# Minibinder variants against a Saccharopolyspora DmmA-like protein

The target is the dimethylamine monooxygenase subunit DmmA-like C-terminal domain-containing protein from Saccharopolyspora.

Target sequence: MDERMAVGARTSLPEWPESVVVDPCGTRFAIIGIGEAAAVITRGWAEALERPARLVHAARAEEAFDALDAELRDARVGWRLMLAGPEADVLALRARAISAGAVDEEVRCQVTSRDRLVVHCAHCAAHTAAAVSPGERTTCSGCGQTLHVCSHVSRHRGAYLGFRADAEAVR

Starting binder sequence: GILDVSKIKLKSGREVNLVLRVKDDGTKVAEILENGEEVALIVISKELEGEIYFDEVKYHADDGKKITLEELNELKKKIEEILNQ

All structures and binding effects described here come from computation rather than measurement.

## 1. V57R

The predicted effect of V57R, relative to the starting design, is to reduce binding greatly. V57, on the binder's fifth strand, rests against target V77 and V103, whereas the arginine variant cannot be placed reliably on the target. A long, charged side chain probably fits poorly against this hydrophobic patch. The starting design remains the running best.

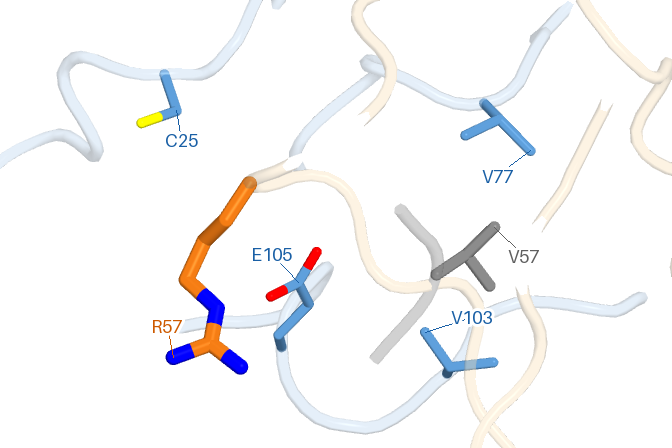
V57R is overlaid on the earlier design's pose, with the old side chain in gray, the new one in orange and target C25, V77, V103 and E105 in blue. Only one of the repeated predictions is pictured each time, with dashes for its possible hydrogen bonds; a bond that most other predictions lack is treated as absent in the text.

## 2. K66E

In our computational screen, K66E is predicted to weaken binding. Binder loop residue K66 lies against target R76 and makes a backbone hydrogen bond to it. Glutamate would seem a natural neighbour for arginine, yet this variant has no dependable bound structure, so the contacts do not explain the loss. The running best is unchanged.

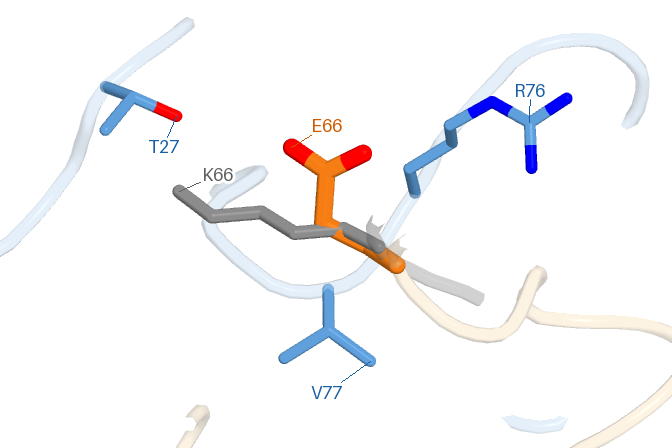
K66E is shown with target T27, R76 and V77.

## 3. E56L

In the E56L variant, the modelled bond with the target is about as strong as in the running best. E56, on the binder's fifth strand, sits against the like-charged target E105, while leucine meets target V77 instead. Binder E51 gains a salt bridge and I52 a backbone hydrogen bond to target R155, and binder L72 reaches target V103.

Meanwhile, binder D55 escapes the nearby charge of target D104 but loses its backbone pairing with target D104 and E105. These gains and losses may cancel, and the replacement is not kept.

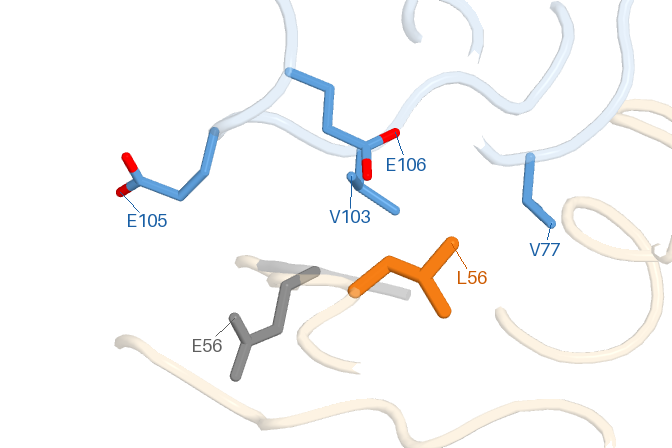
E56L is shown with target V77, V103, E105 and E106.

## 4. Y59F

Carrying Y59F, the binder forms an interaction with the target that is predicted to roughly match that of the running best. Y59, further along the binder's fifth strand, leans on target V77 and G78. Phenylalanine lacks the hydroxyl and makes no consistent contact, which suggests that the tyrosine's packing contributes little. The running best retains Y59.

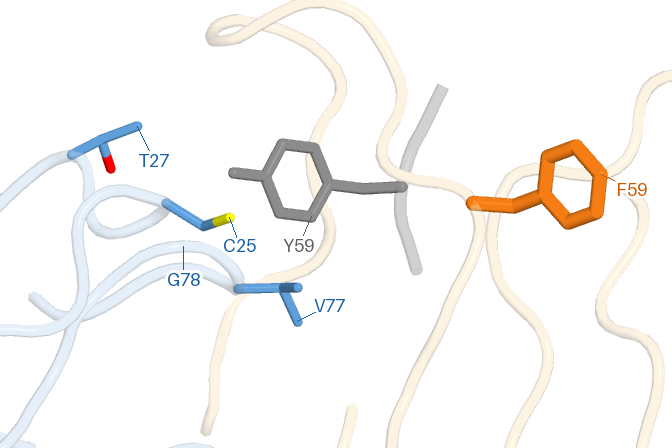
Y59F is shown with target C25, T27, V77 and G78.

## 5. D63E

D63E does essentially nothing to predicted binding relative to the running best. Binder loop residue D63 only grazes target R76, and the longer glutamate brushes target T27 as well. Keeping the same charge at the rim of the interface probably changes too little to matter. D63 stays.

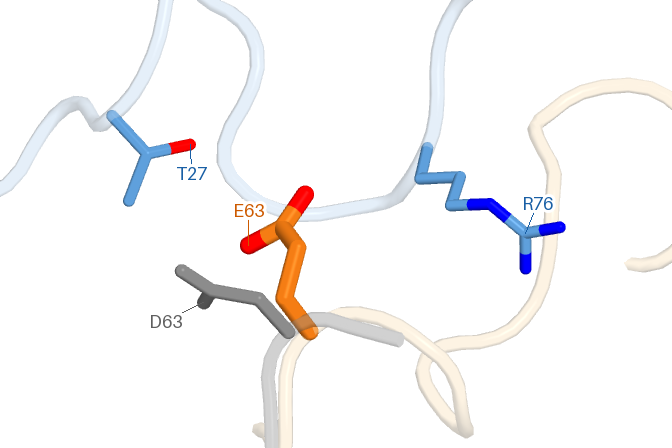
D63E is shown with target T27 and R76.

## 6. F54Y

Our screen predicts that F54Y weakens binding. F54, on the binder's fifth strand, sets its ring against target V103 and pairs its backbone with that of target D104. With tyrosine, the bound arrangement becomes uncertain. The only addition is a hydroxyl, so the site may lack either room or a polar partner for it. F54 is retained.

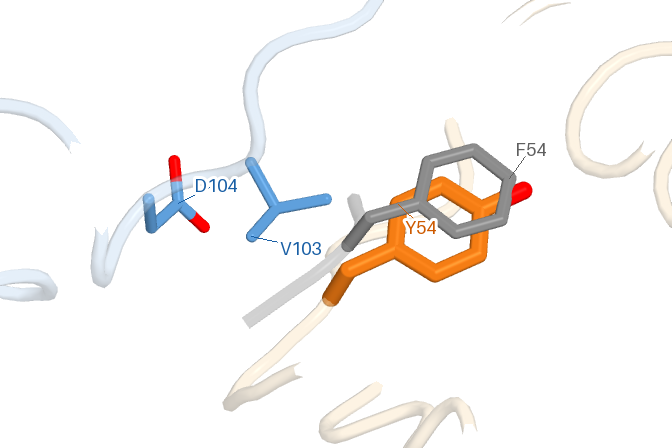
F54Y is shown with target V103 and D104.

## 7. L72Y

In the L72Y variant, the computed bond with the target is far weaker than in the running best. Binder L72 extends from the helix to meet target G101, where the absence of a side chain allows a close approach. No reliable complex emerges with tyrosine, plausibly because its large, rigid ring crowds this close fit. The binder keeps its leucine.

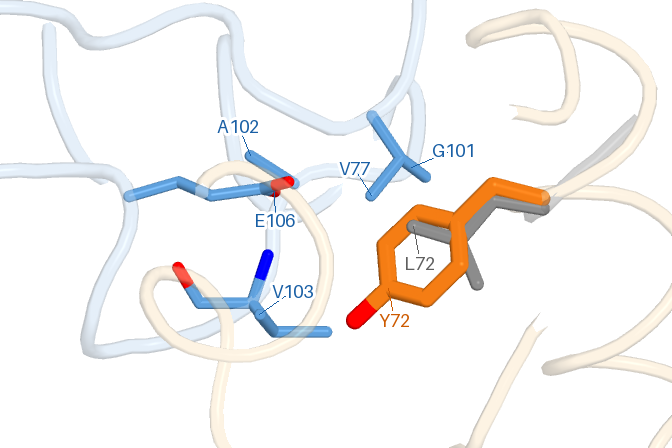
Binder L72Y is overlaid on the earlier design's pose, beside target V77, G101, A102 and V103.

## 8. D55Y

With D55Y, the binder is expected to hold the target more weakly than the running best does. D55, on the binder's fifth strand, pairs through its backbone with target D104 and E105, although its charge lies close to that of D104. Tyrosine removes this like-charge pairing but leaves the binder's placement in doubt. Its bulk may cost more than the charge relief gains, though the contacts cannot establish this. D55 stays.

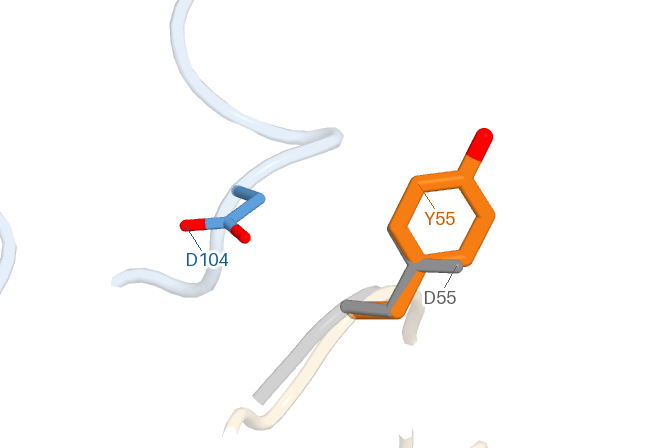
D55Y is shown with target D104.

## 9. F54N

Relative to the running best, F54N sharply reduces predicted binding. Small, polar asparagine replaces the binder ring that covers target V103, beside the backbone pairing with target D104, and no trustworthy bound structure results. Together with the milder loss for F54Y, this suggests that the position needs a large and fully nonpolar side chain. The replacement is dropped.

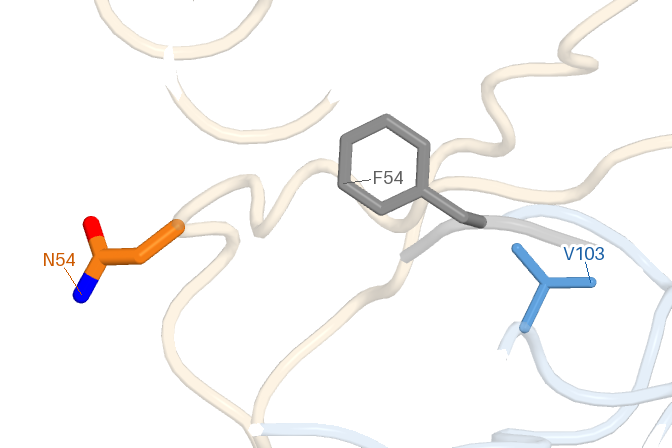
F54N is overlaid on the earlier design's pose, beside target V103.

## 10. L48D

In our computational screen, L48D is predicted to strengthen binding. L48, in the loop between the binder's fourth and fifth strands, only skims target T11, and aspartate makes similarly light contact with target H152. Such slight contacts do not explain the gain, although aspartate may suit an exposed loop better than a hydrophobic leucine does. The L48D variant becomes the running best.

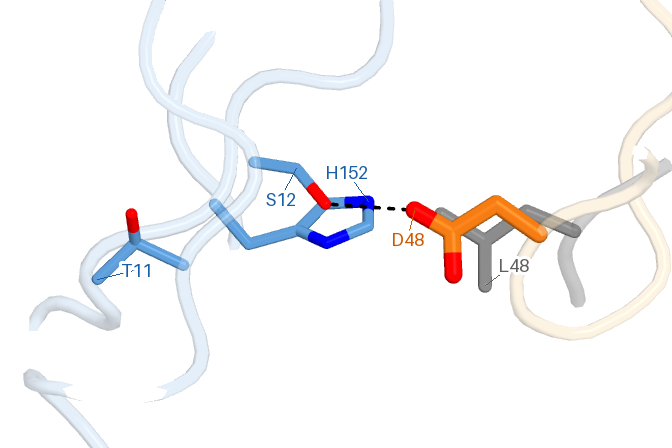
L48D is shown with target T11, S12 and H152.

## 11. Y53E

In the Y53E variant, the predicted bond with the target is weaker than in the running best. Y53, on the binder's fifth strand, lies against target R155 and H156. Glutamate stays against R155 and forms a salt bridge with it, but gives up the H156 contact and brings a negative charge close to target D104. Repulsion and the loss of the broad aromatic surface probably outweigh the salt bridge. Y53 is retained.

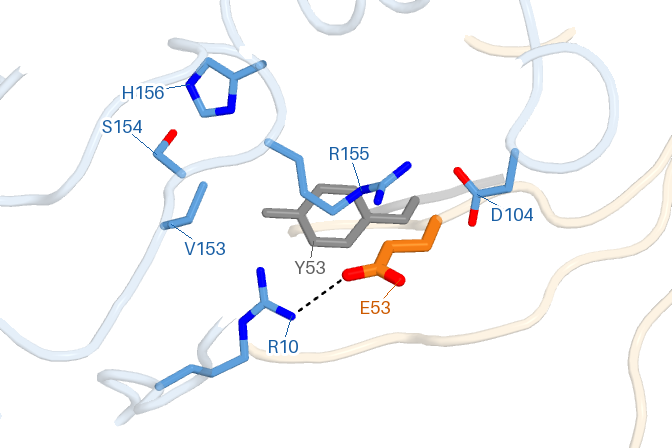
Y53E is shown with target D104, S154, R155 and H156.

## 12. K66E

Carrying K66E on top of L48D, the binder forms a modelled interaction that is stronger than that of the running best. At this binder loop position, lysine and glutamate both make a backbone hydrogen bond to target R76 and rest against target R76 and V77.

A negative charge may be more welcome beside the arginine, but no salt bridge appears. The same replacement is predicted to weaken binding in variant 2, which lacks L48D, and the contacts do not explain the reversal. The running best now carries L48D and K66E.

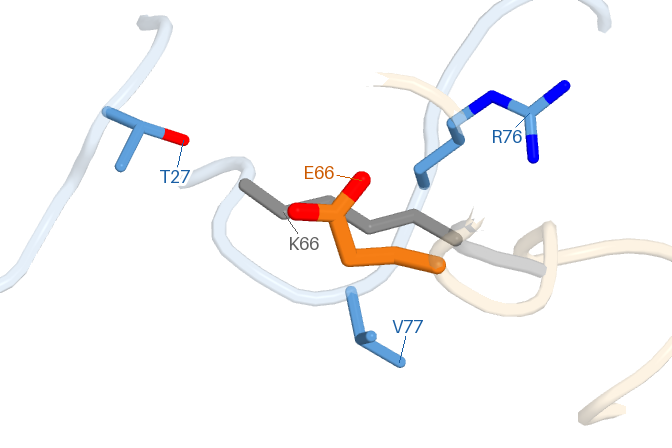
K66E is shown beside target T27, R76 and V77.

## 13. E47D

The predicted effect of E47D, relative to the running best, is to improve binding greatly. E47, on the binder's fourth strand, forms a salt bridge with target R155. The shorter aspartate instead lies against R155 and hydrogen bonds to target H156. Nearby, binder E49 settles against target S154 and gains hydrogen bonds to S154 and H156.

Elsewhere, binder E66 and I67 lose their packing against target V77, and binder K76 loses its hydrogen bond to the backbone of target G101. The shorter side chain probably lets the adjoining loop fit the target well enough to outweigh these losses. E47D joins L48D and K66E in the running best.

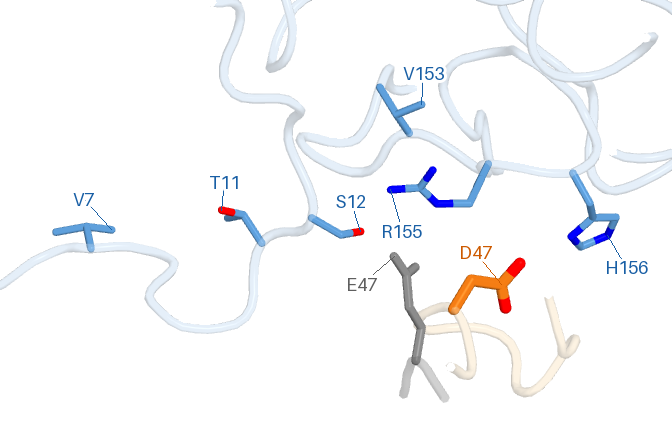
E47D is shown with target T11, S12, R155 and H156.

## 14. N73Y

Our screen predicts that N73Y weakens binding. N73, on the binder's helix, hydrogen bonds to the backbone of target S99 and sits against target A100 and G101. Tyrosine keeps only the A100 contact, which suggests that the compact amide better suits this stretch of backbone.

The fifth strand is affected too. Binder F54 loses its packing against target V103, binder V57 loses a backbone hydrogen bond to target E105, and binder D55 comes close to the like charge of E105. N73 stays.

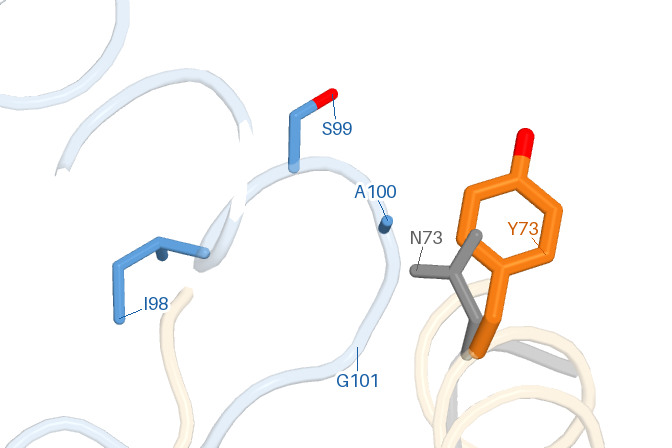
N73Y is shown with target I98, S99, A100 and G101.

## 15. D48L

In the D48L variant, which restores the starting residue, the computed bond with the target is far weaker than in the running best. Binder loop residue D48 now hydrogen bonds to target S12, and leucine trades this for packing against target R10 and T11. Binder D47 and E49 also lose their hydrogen bonds to target H156, and E49 no longer rests against it. Aspartate may therefore help position the whole loop, in keeping with variant 10. D48 is retained.

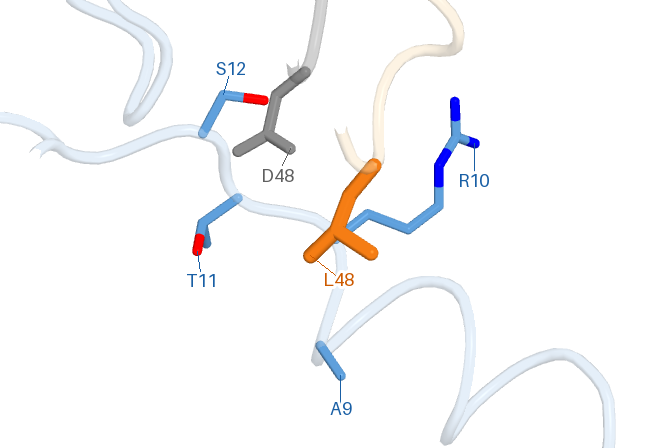
D48L is shown with the old binder overlaid on the new pose, beside target A9, R10, T11 and S12.

## 16. L69P

Carrying L69P, the binder is predicted to interact with the target far more weakly than the running best does. L69, on the binder's helix, makes a backbone hydrogen bond with target A75 and nestles among target A75, R76, W79, G101 and A102. The proline variant has no well-defined placement. Proline lacks both a backbone NH and leucine's reach, so it probably sacrifices the hydrogen bond and much of the packing. L69 stays.

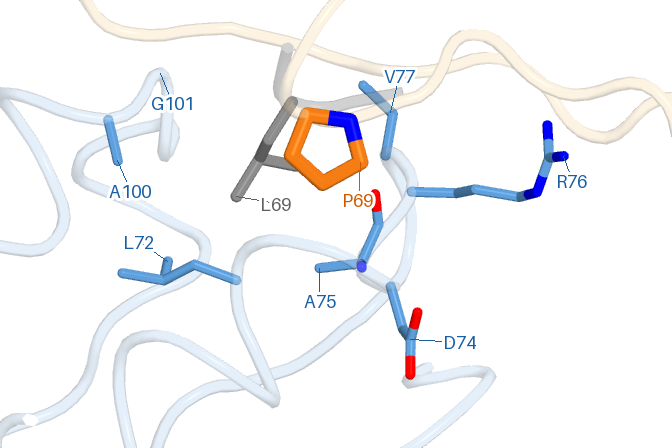
L69P is overlaid on the earlier design's pose, beside target A75, R76, V77 and G101.

## The resulting design

The best design overall is variant 13, which carries E47D, L48D and K66E. It is predicted to bind far better than the starting design, and its interface is modelled with confidence.

Final binder sequence: GILDVSKIKLKSGREVNLVLRVKDDGTKVAEILENGEEVALIVISKDDEGEIYFDEVKYHADDGKEITLEELNELKKKIEEILNQ

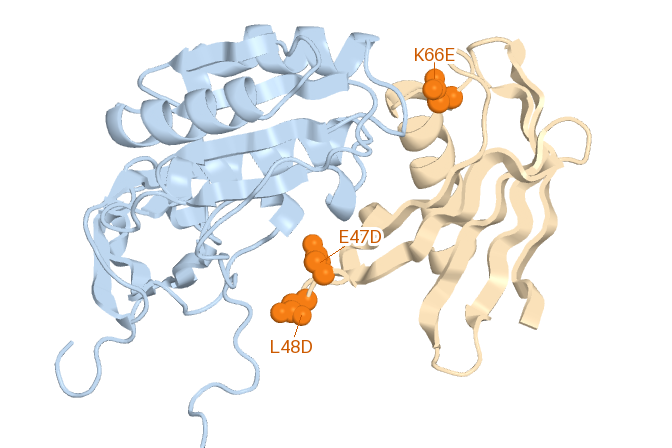
The whole final complex is shown with the target in pale blue, the binder in pale orange and the side chains changed by E47D, L48D and K66E as orange spheres.

## What this target wants from a binder

The predictions favor a binder strand that pairs with the backbone of target D104 and E105 while presenting nonpolar side chains: F54 against target V103, and the compact V57 against target V77 and V103. On the binder's helix, they favor leucines at 69 and 72, and a small amide at 73 to meet the backbone of target S99.

Around target S154 to R157, they favor an aromatic binder Y53 and short acidic side chains at 47 and 48, which hydrogen bond to target H156 and S12 and appear to support the contacts of binder E49. Glutamate at binder position 66 helps in the design carrying D48 but hurts in the starting one. Binder positions 56, 59 and 63 tolerate the replacements tried.

The predictions argue against arginine at binder position 57, added polarity at 54, proline at 69, leucine at 48 and a bulky tyrosine at 55, 72 or 73. They also disfavor trading the ring at 53 for glutamate, even though that adds a salt bridge.